Side chains at the interface of a minibinder and a Brix domain protein

Our target is a probable Brix domain-containing ribosomal biogenesis protein from Desulfurococcus: MILVTTSHRPSQRTRSFTKDLSSVFPNSVRVTRGKKTIDDLVTEAYRSRVSFILVVGEKRGNPSLLNIYRVDSAVLPPRAVEMAVILLKGVRLSREIPDSQRVYNPRTIGVDYDGCSTDECFELADVLLTITSKASAAQPDVKILLEDRECIHMEFHSSTGHRVGPVIRVSRVVLYK

We start from this 76-residue minibinder: QFLGLSEEELKEIFEELHEELKDEFPILSYSEFKEVFLEVYEILKDNFDDSDEFNYDGFKSHYENRLFRKDKKQKR

The site centers on a helical stretch of the target that includes F122, D126, L129 and T130. To one side lie Y113 and D114, in a loop. To the other lie the strand residues F52 and R70 and a loop running from K134 to A138. The binder covers this surface with the end of its second helix, a loop and its third helix.

All the structures here are models, and every statement about binding is a prediction drawn from them, with nothing measured. We compare each mutant with the parent sequence, meaning the best design up to that point.

We begin in the binder's third helix with F68->K, and predicted binding is much stronger. The phenylalanine touched only the target's F122. Lysine keeps that contact, lies against Y113 and forms a salt bridge with D114. It probably suits this spot because its hydrocarbon stem can rest on aromatic rings while its charged tip reaches an acid. Nearby, the binder's H62 gains contact with target D126, while N65 and R69 lose their polar links to it. This mutant becomes the parent sequence.

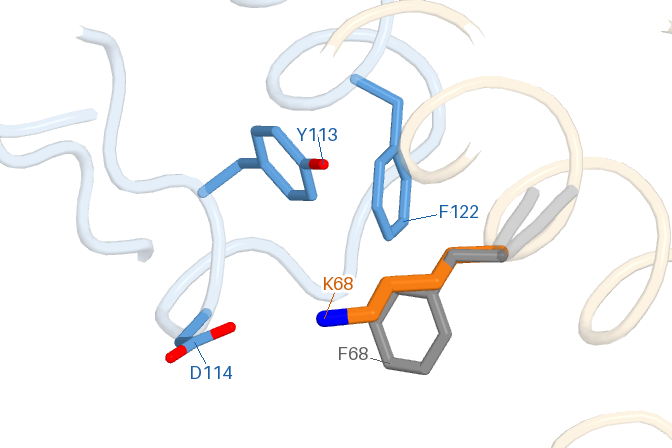
F68->K beside target Y113, D114 and F122, with the old side chain in gray, the new one in orange and the target's residues in blue. Dashes in these pictures mark polar contacts in a single prediction; some don't hold up in repeat predictions, and the text doesn't count them.

D57->S, earlier in the same helix, is predicted to be neutral. Serine loses contact with the target's A138 apart from the hydrogen bond to its backbone, and still touches S136 and A137. Elsewhere, binder K73 picks up a salt bridge with target D119. The charge at position 57 seems dispensable, but with no gain we keep D57.

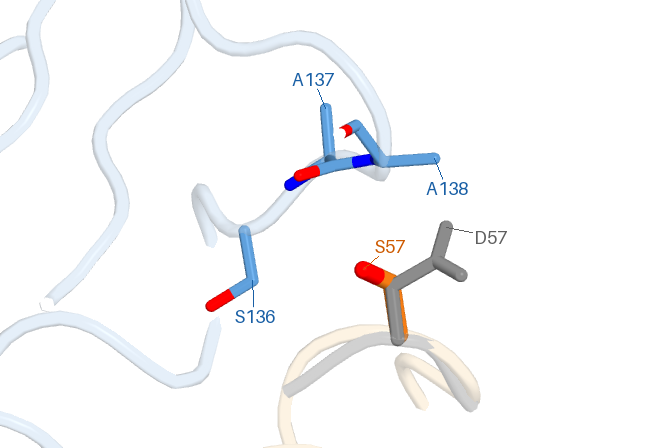
D57->S with target residues S136, A137 and A138.

With R69->K, computed binding goes down sharply. In the parent sequence, this arginine rests on the target's F122 and E123 and pairs with the E123 carboxylate. The mutant cannot be placed reliably on the target, so we have no new contacts to inspect. Evidently a positive charge alone is not enough, and the shape of the side chain may matter. R69 stays.

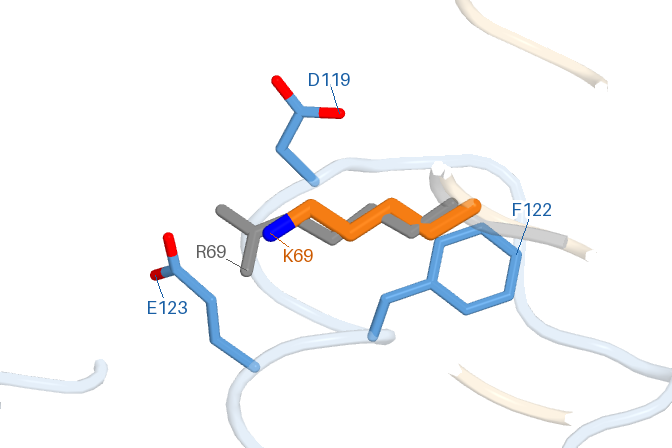
R69->K with target residues D119, F122 and E123.

The double mutant N47->Q and D52->Q is a far poorer predicted binder. N47, in the binder's second helix, lies against target F52, R70 and T130 and hydrogen-bonds to R70. D52, in the binder's loop, forms a salt bridge with target K134. With both lengthened to glutamine, no dependable complex emerges. We cannot divide the blame, and we keep neither.

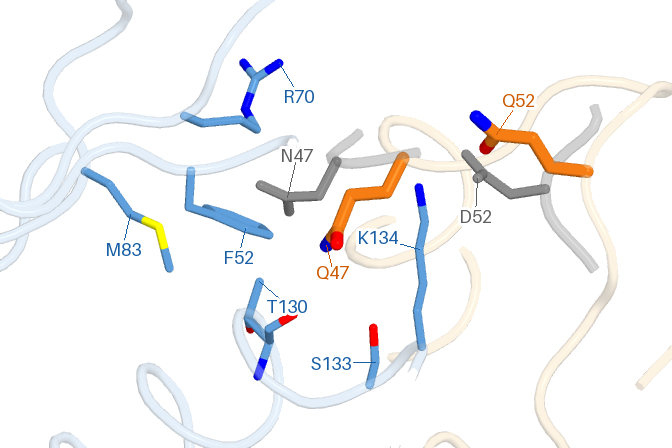
N47->Q and D52->Q amid target F52, R70, M83, T130, S133 and K134.

Combining S61->V and K72->R in the third helix is predicted to be strongly deleterious. In the parent sequence, the backbone of S61 hydrogen-bonds to the target's Y113, and K72 touches the target's S117. The mutant's position on the target is uncertain. Either larger side chain might be hard to accommodate, but the contacts do not settle it. Both are dropped.

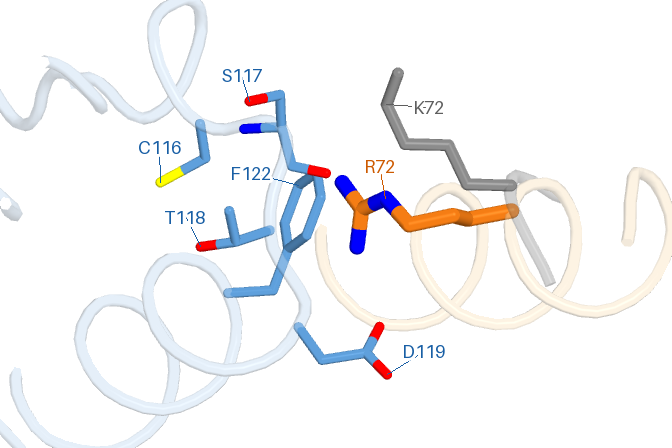
K72->R, laid onto the parent's pose, with target C116, S117, T118, D119 and F122.

For E64->S together with K68->H, predicted binding is weaker. The binder's E64 only grazed target Y113, and serine now hydrogen-bonds to it. Histidine at 68 still lies against Y113 and F122, but the salt bridge to D114 is gone. Losing a long, charged side chain plausibly costs more than the new hydrogen bond returns, although the pairing prevents a firm assignment. The parent sequence stands.

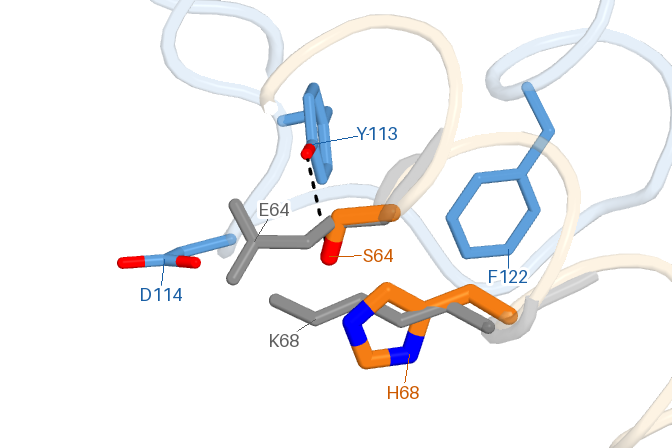
E64->S and K68->H near target Y113, D114 and F122.

N65->T is computed to be highly unfavorable. The asparagine sits in the middle of the third helix's binding face, touching target Y113 and L129 and hydrogen-bonding to the backbone of F122. With threonine, the model finds no convincing arrangement. Threonine branches right next to the backbone, so it may reach poorly into this space, and it tends to be less comfortable in helices. We keep N65.

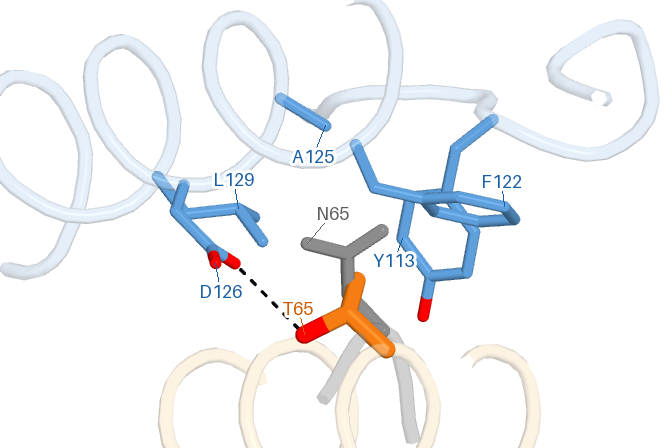
N65->T with target Y113, F122, A125, D126 and L129.

Back in the binder's loop, D52->N makes computed binding go down steeply. Asparagine is nearly the same shape as aspartate but cannot form the salt bridge with target K134, and the mutant has no trustworthy docked structure. The lost charge is a tempting explanation, though a change in the loop's preferred shape is also possible. The mutation is discarded.

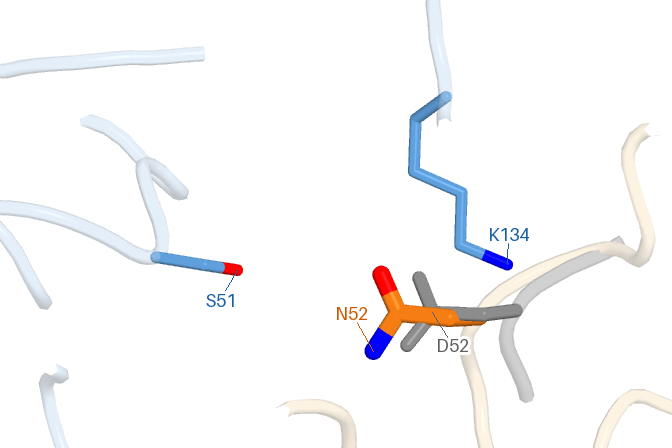
D52->N with target S51 and K134.

F48->Y with D52->A, both in that loop, gives a better predicted binder. The phenylalanine lay against target F52, S133 and K134. Tyrosine keeps those contacts, adds S51 and hydrogen-bonds to the backbone of T130 and I131. Alanine only brushes K134, and binder N47 loses its hydrogen bond to target R70. The tyrosine hydroxyl is a likely source of the gain, since it can satisfy backbone groups while the ring stays in place, but neither mutation is tested alone. Notice that the salt bridge at position 52 is not essential, at least alongside Y48. We carry both forward.

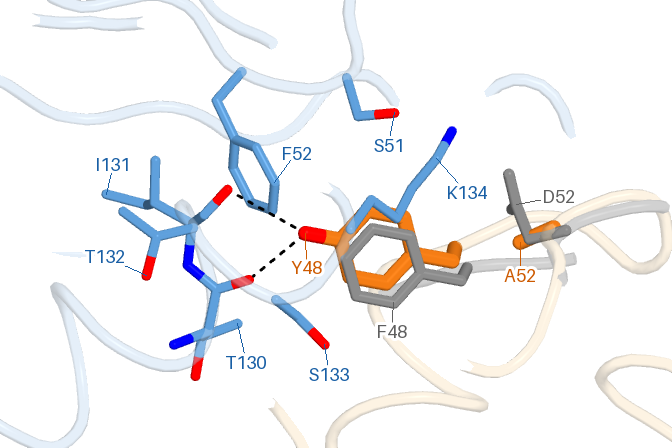
F48->Y and D52->A with target S51, F52, T130, I131, T132, S133 and K134.

K68->R leaves predicted binding essentially unchanged. In the model of the current parent sequence, K68 touches only target F122, so its bridge to D114 is not a constant feature. Arginine keeps F122, makes that bridge and hydrogen-bonds to the D114 backbone. Meanwhile, binder K72 trades a hydrogen bond to the S117 backbone for contact with F122. Either long basic residue appears to serve, and we stay with lysine.

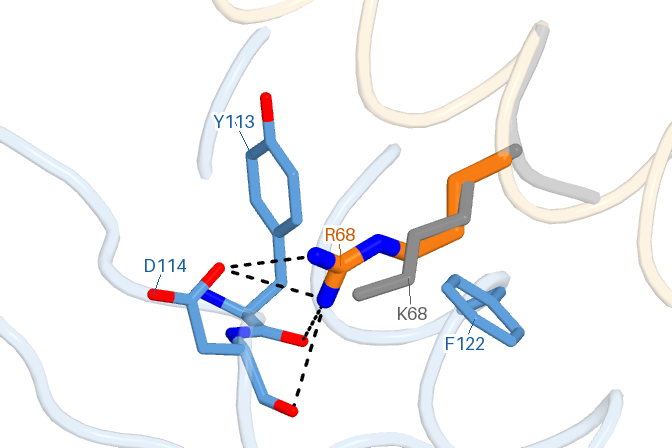
K68->R with target Y113, D114 and F122.

The pair Y48->Q and N55->D is predicted to be severely deleterious. It removes the ring that rests on target F52, S133 and K134, and it alters the binder asparagine that hydrogen-bonds to the backbone of K134 and S136. Aspartate has no amide hydrogens to donate to backbone carbonyls. Either loss could explain why this mutant lacks a credible binding geometry, and neither mutation is retained.

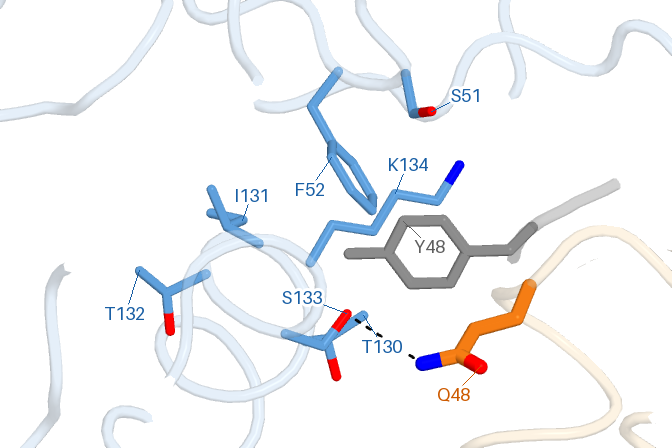
Y48->Q with target S51, F52, T130, I131, T132, S133 and K134.

With N65->L, computed binding goes up substantially. Leucine gives up the hydrogen bond to the target's F122 backbone, keeps its own backbone bond to Y113, and nestles among Y113, F122, A125, D126 and L129. This largely nonpolar hollow seems to reward hydrophobic filling. Leucine, like asparagine, branches one carbon farther out than threonine, which may be why both fit. Binder R69 also switches from target E123 to D126, and S61 loses its bond to Y113 in this model. L65 joins the parent sequence.

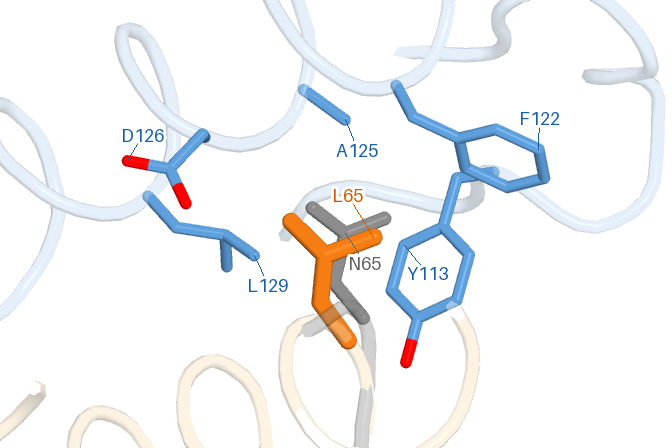
N65->L with target Y113, F122, A125, D126 and L129.

D46->A, in the second helix, is computed to be neither favorable nor unfavorable. This binder residue hydrogen-bonds to the target's R70 through its backbone, which alanine does equally well. The side chain apparently contributes little, and D46 remains.

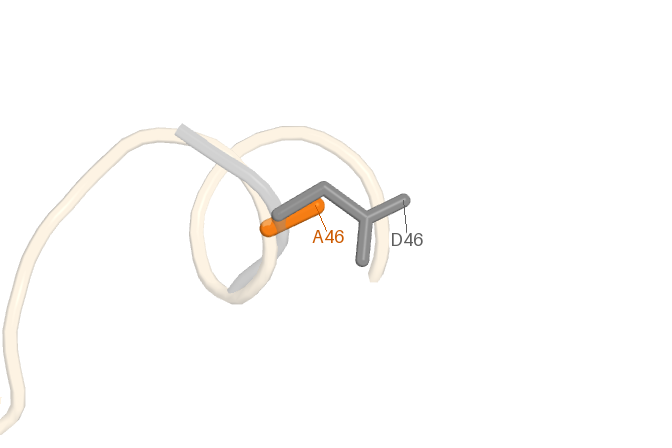
D46->A, with no target residue close enough to be drawn.

L3->M together with R69->H is predicted to be beneficial. Binder position 3 makes no lasting contact with the target as either residue. At 69, arginine touched target F122 and formed a salt bridge with D126, whereas histidine keeps F122 and hydrogen-bonds to D119. Binder K68 also regains its bridge to D114. Histidine is the likelier contributor, though an indirect effect of methionine cannot be excluded. Recalling lysine here, we might infer that a flat, hydrogen-bonding group beside F122 matters more than charge. Both mutations are kept.

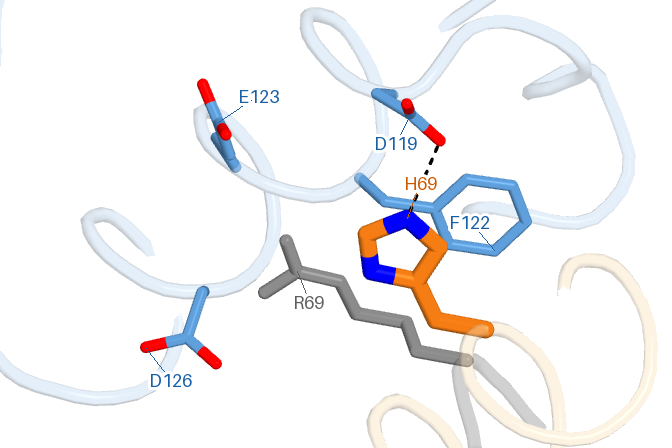
R69->H with target D119, F122, E123 and D126.

N47->G makes no appreciable difference to predicted binding. The asparagine touched target F52, R70 and T130, while glycine hardly reaches S51 and F52. Those asparagine contacts seem to be worth little in this parent sequence, and we leave it unchanged.

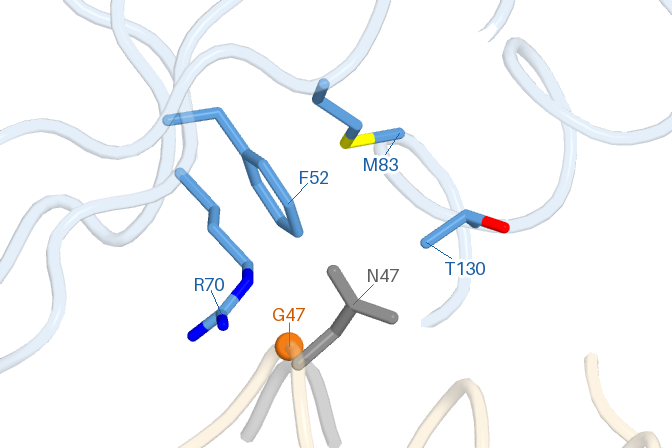
N47->G with target F52, R70, M83 and T130.

The best design overall, a far better predicted binder than the start and one with a confidently modeled interface, carries L3->M, F48->Y, D52->A, N65->L, F68->K and R69->H: QFMGLSEEELKEIFEELHEELKDEFPILSYSEFKEVFLEVYEILKDNYDDSAEFNYDGFKSHYELRLKHKDKKQKR

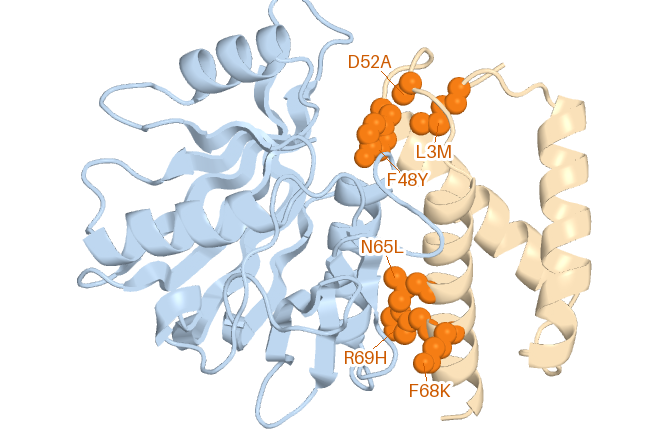
The final complex, with the target in pale blue, the binder in pale orange and the side chains that differ from the start as orange spheres.

So what does this target want from a binder? The predictions favor, above all, leucine at binder position 65, filling the hollow between target Y113, F122 and L129, and a long basic residue at 68, lying over F122 within reach of D114. At 69 they favor histidine or arginine against F122, with an acid nearby. In the binder's loop they favor tyrosine at 48, bonded to the target backbone at T130 and I131, in company with alanine at 52 and with N55 holding the backbone of K134 and S136. Positions 46, 47 and 57 tolerate smaller side chains.

The predictions argue against threonine at 65, lysine at 69 and asparagine at 52, each in the parent where it was tried, and against the combination of Q48 and D55. They also disfavor the pairs Q47 with Q52, V61 with R72, and S64 with H68. On this surface, a conservative-looking mutation is no guarantee of safety, and the computed preference is for side chains whose shape fits the target and whose polar ends find a partner.